The nanobody covered an acidic patch of a superinfection exclusion protein, where helices and loops presented aspartates and glutamates among aromatic side chains. All structures and binding effects here were computed, and none was measured.

Target: MKITWTGQPTNKVVTYKIEADSYKEILEQMIDRDLADGYWNPDSQTFHELAYYSPIISELEDEYNNLDDSDDEDAFEKFDEKLGNVEWNEILNSLSDNEMEQVIRGCNSQAYYQEFEVSE

Starting nanobody: QVQLQESGGGLVQAGGSLRLSCTVSGRNFSNKILGWFRQAAGKGREFVAAMSLRTDTTYHTDSVKGRFTISKDSAKNTMYLQMNSLKPEDTAVYYCAHLRFLLRDRSVESVKNWGQGTQVTVSS

Backbone model:
């Protein structure tokens, strides 16, 4: 199976293309090329998109967004240790192809016209 | 509990620059998500830029991207908005805001606390 992602930022002539064997590889290449933020960053759009589909990430997102209510100045450091124990490959592999497609569509920081082509 | 004090507004010619400051009182400065909104005369408040002080991740609305830069000085409990290449359309009251989220629901309803506002006027 080959997946081709094509993305064109709104109001620009630039077109990006990524070809890979899985939606996970598409996302990893987008991150490597600075087309998406790393999913491990709880302030990223990518983390937020994962929270729609992963109960584990959803619970972490809720905890993260409530850190501001803590009187503990070390609250983020303690959360960051928990985040460092996340098995990211397990999280990503738990999503269906359709869910991963939606994450990729939502994780861009700019408005894009996006298209996926699947062959084989 | 969290109090926000803006400064640095004023009158500037188109193409000029200003730096706004937002000093934050209270504990846990480095755990906050802070942002800037603006309100032009006769319009609602609109999102401009935000920064997570936890991770230093920033976001700017498209109309200011490349011209405005958000930054911090944690020793002074202060967030800044550096505004370059100013246009008359940037004329507004600028508000510092304490946000719930960096990237989702960047509406006024998601703001926990507001500063008093500082006027920026860009003349042609």
């Amino acid at each position: 199976m080959k997946i081709t992602w094509t993305g064109q930022p709104t109001n620009k002539v630039v077109t990006y293309k990524i070809e890979a064997d899985s939606y996970k590889e598409i996302l990893e290449q987008m991150i490597d090329r600075d087309l998406a933020d790393g999913y491990w960053n709880p302030d990223s759009q990518t983390f937020h998109e994962l929270a729609y589909y992963s109960p584990i990430i959803s619970e972490l997102e809720d905890e993260y967004n409530n850190l501001d209510d803590s009187d503990d100045e070390d609250a983020f450091e303690k959360f960051d240790e928990k985040l460092g124990n996340v098995e990211w490959n397990e999280i990503l592999n738990s999503l269906s192809d359709n869910e991963m497609e939606q994450v990729i569509r939502g994780c861009n920081s700019q408005a894009y016209y996006q298209e996926f082509e699947v062959s084989e | 509990q969290v109090q926000l004090q803006e400064s640095g507004g004023g009158l500037v010619q188109a193409g000029g620059s200003l730096r706004l400051s937002c000093t934050v009182s209270g504990r846990n400065f480095s755990n906050k998500i802070l942002g800037w909104f603006r309100q032009a005369a006769g319009k609602g408040r609109e999102f401009v830029a935000a920064m997570s002080l936890r991770t230093d991740t920033t976001y700017h609305t498209d109309s200011v991207k490349g011209r405005f830069t958000i930054s911090k000085d944690s020793a002074k409990n202060t967030m800044y908005l550096q505004m370059n290449s100013l246009k008359p359309e940037d004329t507004a009251v600028y508000y510092c805001a304490h946000l719930r989220f960096l990237l989702r629901d960047r509406s006024v309803e998601s703001v926990k606390n507001w500063g008093q506002g500082t006027q920026v006027t860009v003349s042609s």

Residues were numbered sequentially along each chain, not by an antibody scheme. At the start, the binder's CDR2 lay against target Asp43, Tyr64 and Phe76, CDR1 reached Glu73, and CDR3 ran from Asp43 to Asp69. Each mutant was built on, and compared with, the best so far, called the working design.

## Mutant 1: Phe101His

Relative to the start, Phe101His made the nanobody a better predicted binder, and it was kept. In CDR3, histidine packed against target Asn65 as phenylalanine had. A polar ring may suit that amide, but the contacts left the gain unexplained: binder Arg104 picked up target Gln45, while losses included binder Arg27's salt bridge to target Glu73.

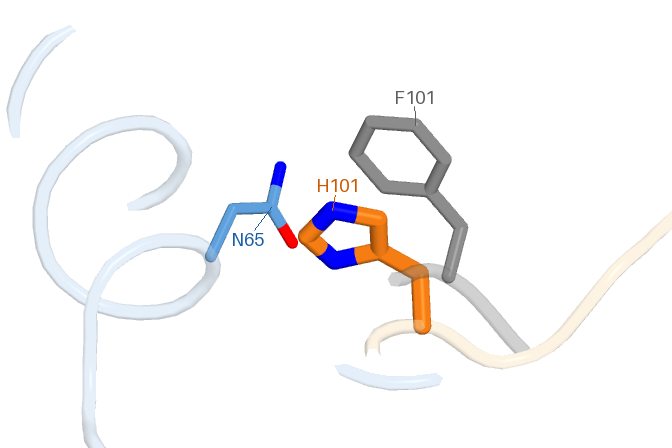
Phe101His beside target Asn65, with the old side chain gray, the new one orange and target residues blue. Only one of the repeated predictions is pictured each time, with dashes for its possible hydrogen bonds; the text counts only contacts that most of the models share.

## Mutant 2: Ser52Tyr

For Ser52Tyr, the predicted binding outlook was strongly negative. This CDR2 serine had hydrogen-bonded to and packed against target Asp43. The mutant could not be placed reliably, perhaps because the site had no room for a ring.

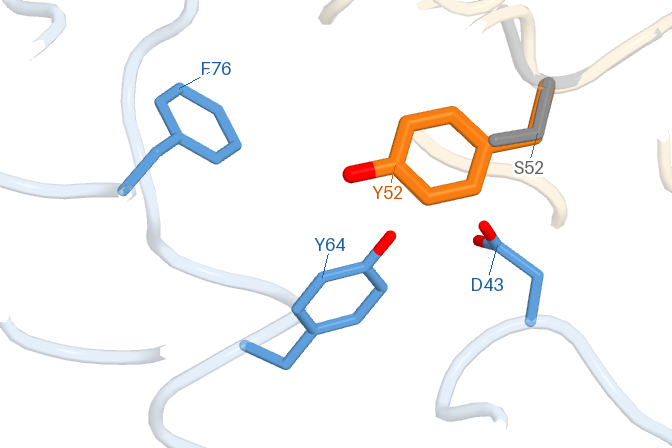
Ser52Tyr laid onto the earlier pose, with target Asp43, Tyr64 and Phe76.

## Mutant 3: Arg54Leu + Tyr59Leu

With Arg54Leu + Tyr59Leu in CDR2, the modelled complex was far weaker and its geometry uncertain. Arg54 had packed against target Tyr64 and Phe76 and formed a salt bridge with Asp80, whereas binder Tyr59 had only grazed target Gln110. Neither edit could be blamed separately.

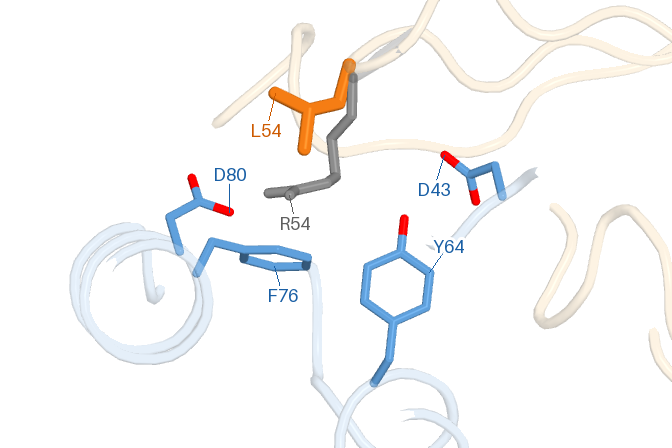
Arg54Leu laid onto the earlier pose, with target Asp43, Tyr64, Phe76 and Asp80.

## Mutant 4: Tyr59Asp

Tyr59Asp made the nanobody a far poorer predicted binder, with no dependable placement. Tyrosine's faint contact with target Gln110 did not account for so large an effect.

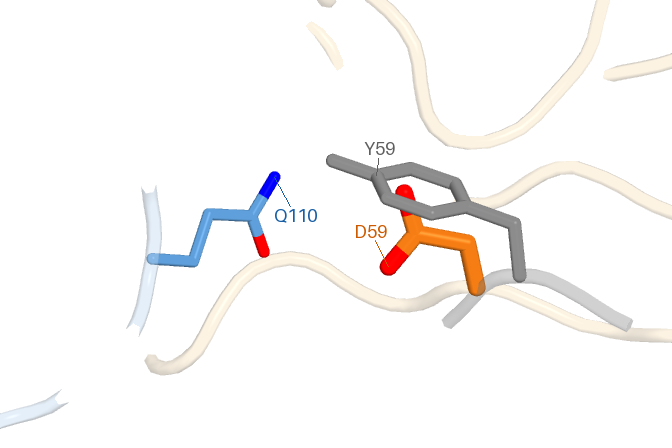
Tyr59Asp near target Gln110.

## Mutant 5: Arg54Lys

The computed outlook for Arg54Lys was strongly negative, and no clear binding mode emerged. Lysine retained the charge that had paired with target Asp80, so arginine's flat guanidinium group, suited to lying against target Tyr64 and Phe76, probably mattered too.

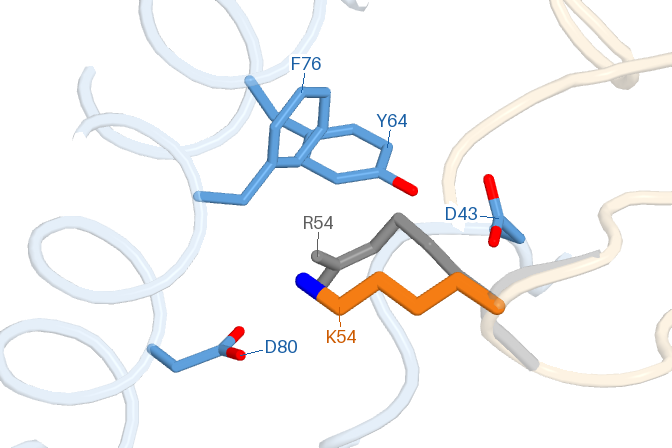
Arg54Lys laid onto the earlier pose, with target Asp43, Tyr64, Phe76 and Asp80.

## Mutant 6: Ser52Asn

When Ser52Asn was introduced, the predicted complex was much weaker and poorly defined. Asparagine can donate hydrogen bonds, but its extra bulk may have spoiled serine's close fit against target Asp43.

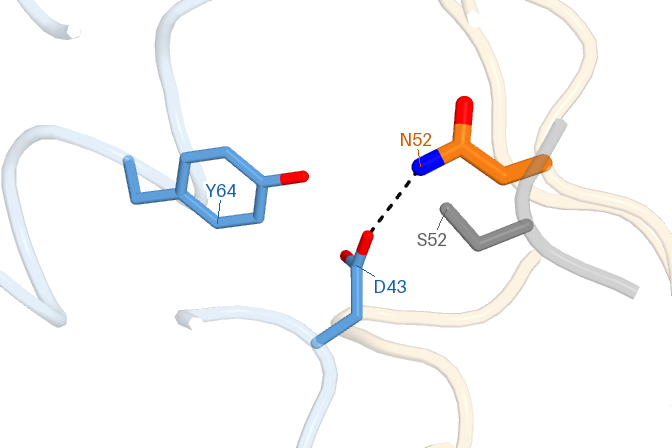
Ser52Asn with target Asp43 and Tyr64.

## Mutant 7: Arg54Asn + Arg104His

Arg54Asn + Arg104His gave a far poorer predicted binder that could not be positioned with confidence. The pair removed Arg54's aromatic packing and salt bridge, and Arg104's hydrogen bonds to target Gln45 and the Asp43 backbone. Losing Arg54 might have sufficed, given the lysine result.

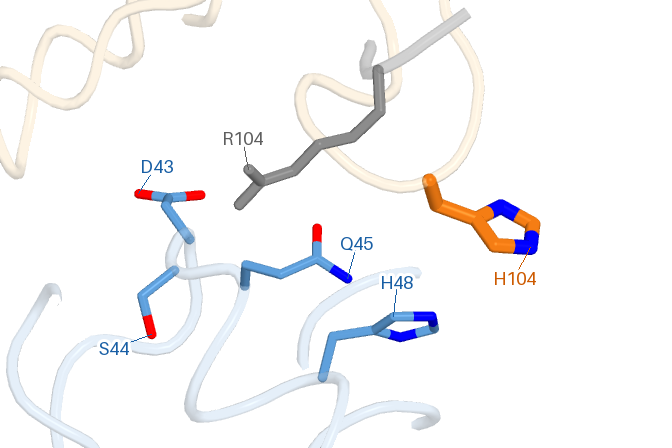
Arg104His laid onto the earlier pose, with target Asp43, Ser44, Gln45 and His48.

## Mutant 8: Leu103Asn

The predicted outlook for Leu103Asn was positive, and it joined the working design. Leucine had made no lasting target contact. Asparagine hydrogen-bonded to target Glu61 and the Pro42 backbone and packed against Asp43, Ser44 and His48, suggesting that its amide suited this polar site. Binder Arg104 traded packing on target Gln45 for His48 and a salt bridge to Glu61.

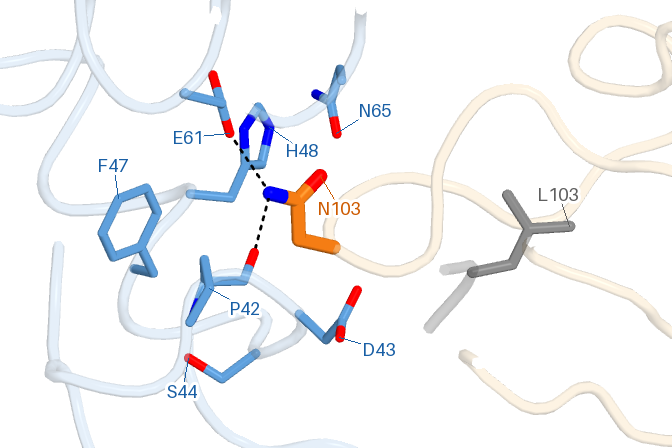
Leu103Asn, with the old binder laid onto the new pose, among target Pro42, Asp43, Ser44, His48 and Glu61.

## Mutant 9: Ser52Tyr

With Ser52Tyr on the updated design, the modelled complex was far weaker and lacked a trustworthy arrangement. The new CDR3 contacts apparently could not offset losing serine's fit against target Asp43.

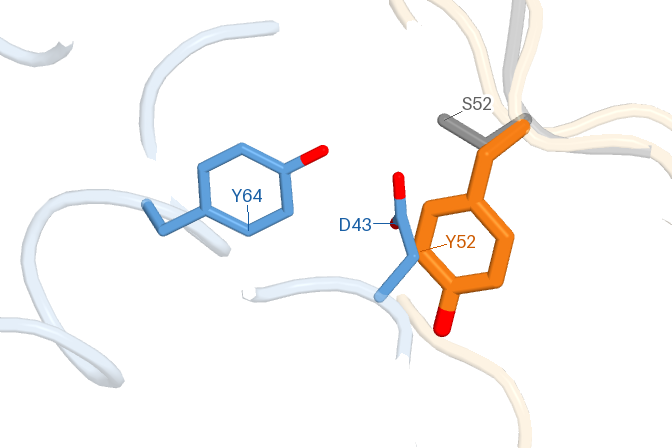
Ser52Tyr laid onto the earlier pose, with target Asp43 and Tyr64.

## Mutant 10: Leu102Met + Arg104Tyr

Leu102Met + Arg104Tyr made the nanobody a better predicted binder, and both edits were carried forward. Methionine packed against target Asp43 as leucine had. Tyrosine kept the packing on target His48 but gave up the Glu61 salt bridge, and binder Asn28 gained a hydrogen bond to the backbone of target Ser70. This mutant alone could not apportion the credit.

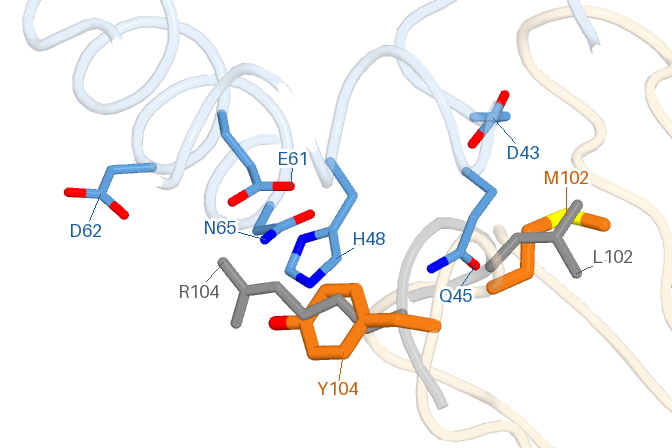
Leu102Met + Arg104Tyr with target Asp43, Gln45, His48 and Glu61.

## Mutant 11: Ser52Tyr + Met102Leu

For Ser52Tyr + Met102Leu, the computed outlook was strongly negative, with no reliable placement. Both original residues had touched target Asp43. Ser52Tyr had been as damaging by itself, so little could be learned about methionine.

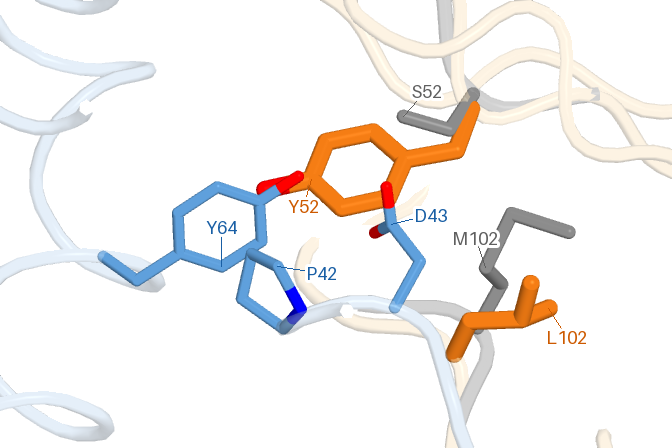
Ser52Tyr + Met102Leu laid onto the earlier pose, with target Pro42, Asp43 and Tyr64.

## Mutant 12: Tyr104Arg

When Tyr104Arg was introduced, the predicted complex was weaker. Arginine still packed against target His48 but did not recover the Glu61 salt bridge. With binder Met102 unchanged, this isolated a benefit from tyrosine, whose rigid ring may have fitted the histidine better.

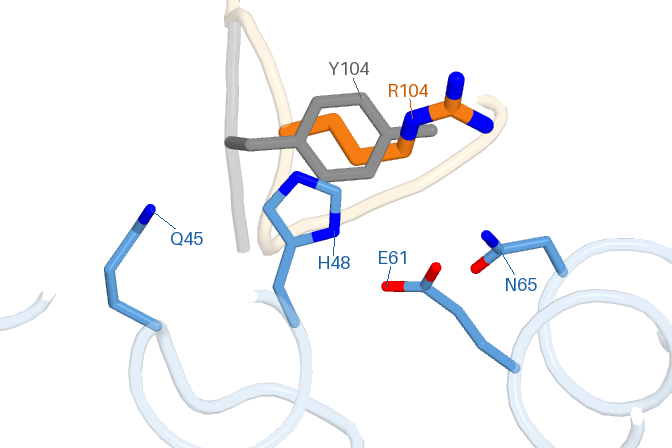
Tyr104Arg with target Gln45, His48, Glu61 and Asn65.

## Mutant 13: Ser52Tyr

Relative to the working design, Ser52Tyr made a far poorer predicted binder. Once more no convincing arrangement appeared, consistent with crowding where serine had bonded to target Asp43.

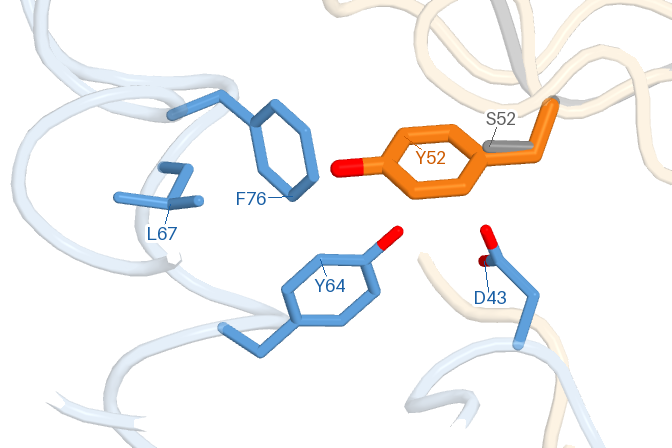
Ser52Tyr laid onto the earlier pose, with target Asp43, Tyr64, Leu67 and Phe76.

## Mutant 14: Ile33His

The predicted outlook for Ile33His, in CDR1, was negative. Isoleucine had only brushed target Asp43, whereas histidine hydrogen-bonded to it and packed against Tyr64. Binder Asn103 also gained a backbone hydrogen bond with target Gln45. These added contacts did not explain the decline.

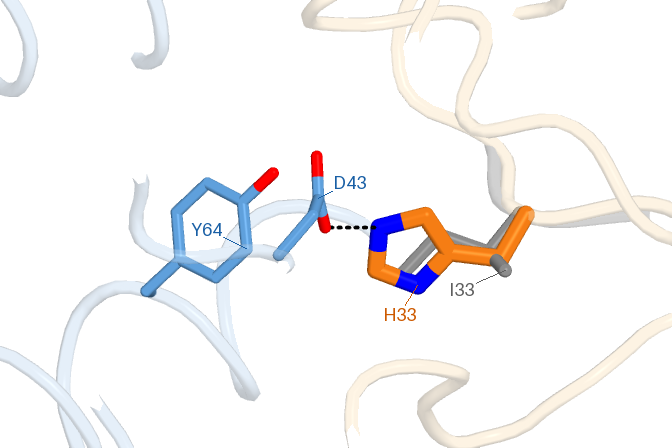
Ile33His with target Asp43 and Tyr64.

## Mutant 15: Asn103Val

With Asn103Val, the modelled complex was weaker. Valine, unable to replace the hydrogen bonds to target Pro42 and Glu61, made no persistent contact. The binder shifted, and its Arg54 left target Tyr64 and paired with Asp80. As with leucine, a nonpolar side chain seemed unable to anchor here.

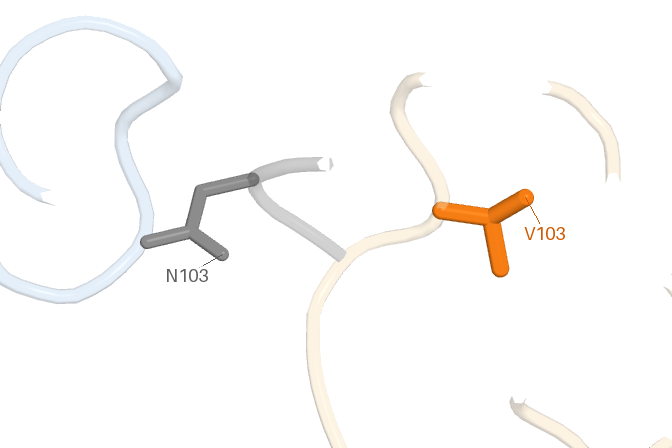
Asn103Val, with the old binder laid onto the new pose.

## Mutant 16: Thr57Ile + Tyr104Arg

Thr57Ile + Tyr104Arg made the nanobody a poorer predicted binder. In CDR2, isoleucine packed against target Asn41, Asp43 and Ser44 but lost threonine's hydrogen bond to Asn41. Arginine left target His48 for Gln45 and a salt bridge with Glu49, and binder Arg54 lost target Tyr64. Since Tyr104Arg was unfavorable alone, isoleucine's share remained unclear.

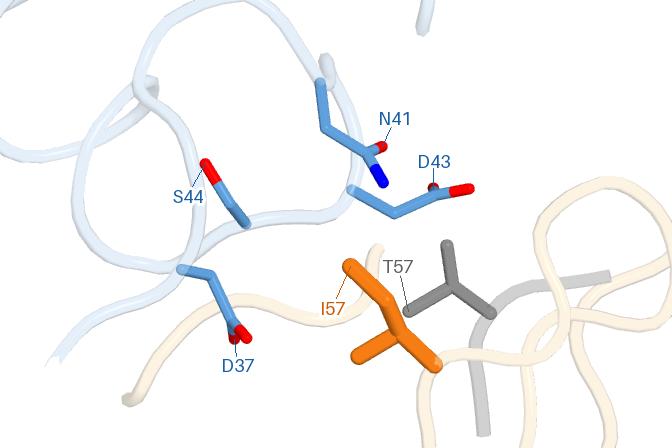
Thr57Ile with target Asp37, Asn41, Asp43 and Ser44.

## Mutant 17: Tyr59Phe

The computed outlook for Tyr59Phe was strongly negative. In this working design, tyrosine hydrogen-bonded to target Asp37 and the backbones of Asp43 and Gln45. Phenylalanine held no stable contact, the binder moved, and its Asn103 lost the bond to target Pro42. The hydroxyl, also absent from leucine and aspartate, thus appeared essential.

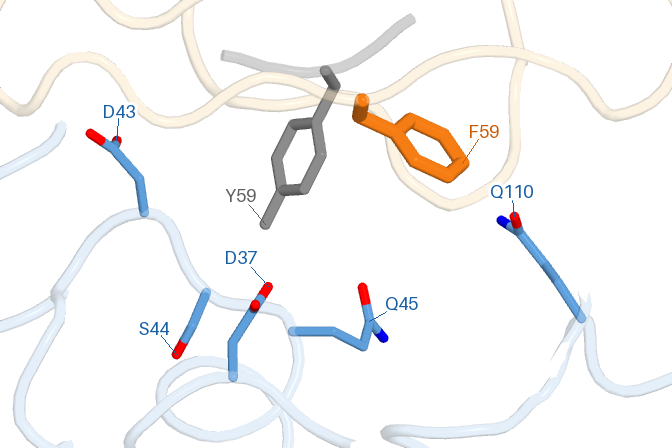
Tyr59Phe with target Asp37, Asp43, Ser44, Gln45 and Gln110.

## Mutant 18: Thr57Tyr

When Thr57Tyr was introduced, the predicted complex was weaker. Tyrosine gave up threonine's hydrogen bond to target Asn41 and bonded to Asp37, which binder Tyr59 then lost. The larger side chain may have displaced a useful neighbor.

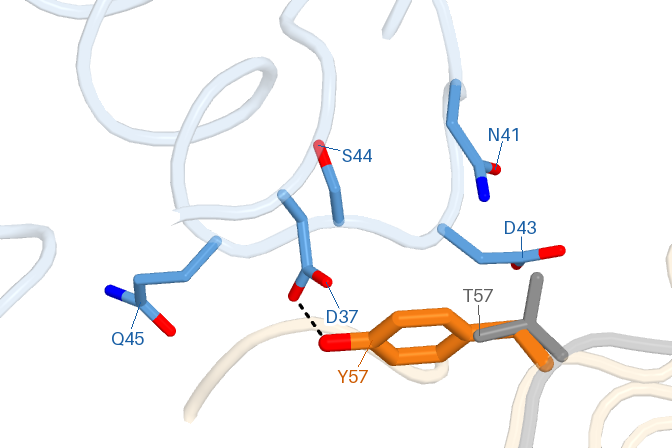
Thr57Tyr with target Asp37, Asn41, Asp43, Ser44 and Gln45.

## The final design

The best design was mutant 10, carrying Phe101His + Leu102Met + Leu103Asn + Arg104Tyr, all in CDR3. It was predicted to bind far better than the start, with moderate confidence in the interface.

Final nanobody: QVQLQESGGGLVQAGGSLRLSCTVSGRNFSNKILGWFRQAAGKGREFVAAMSLRTDTTYHTDSVKGRFTISKDSAKNTMYLQMNSLKPEDTAVYYCAHLRHMNYDRSVESVKNWGQGTQVTVSS

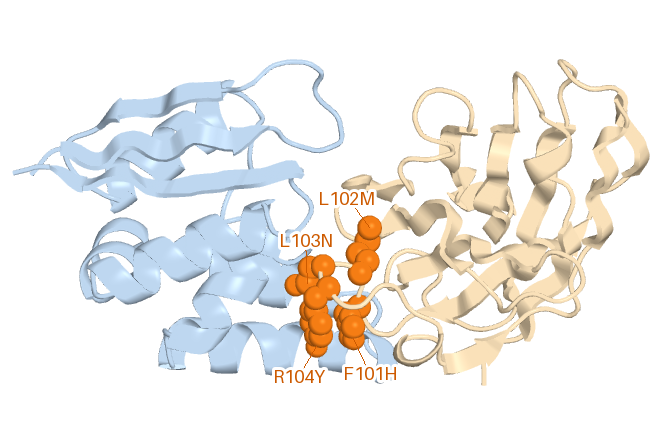
The final complex, with the target pale blue, the binder pale orange and side chains that differ from the start as orange spheres.

## What the target wanted

The predictions favored a close polar fit around target Asp43. In the binder, that meant small hydroxyl side chains at Ser52 and Thr57, a tyrosine at 59 to reach target Asp37 and nearby backbone, and arginine at 54 against target Tyr64 and Phe76. In CDR3 they favored asparagine at 103, bridging target Pro42 and Glu61, and tyrosine at 104 against target His48.

Binder His101 helped for unclear reasons, and Met102's contribution was unresolved. Binder Asn28, Thr55, Asp62, His98 and Lys112 also contacted the target but were never varied.

The predictions argued against enlarging binder positions 52 or 57, replacing Arg54 even with lysine, removing Tyr59's hydroxyl, or putting histidine at 33 or a nonpolar residue at 103. Even on this acidic surface, extra positive charge or additional contacts did not guarantee better predicted binding.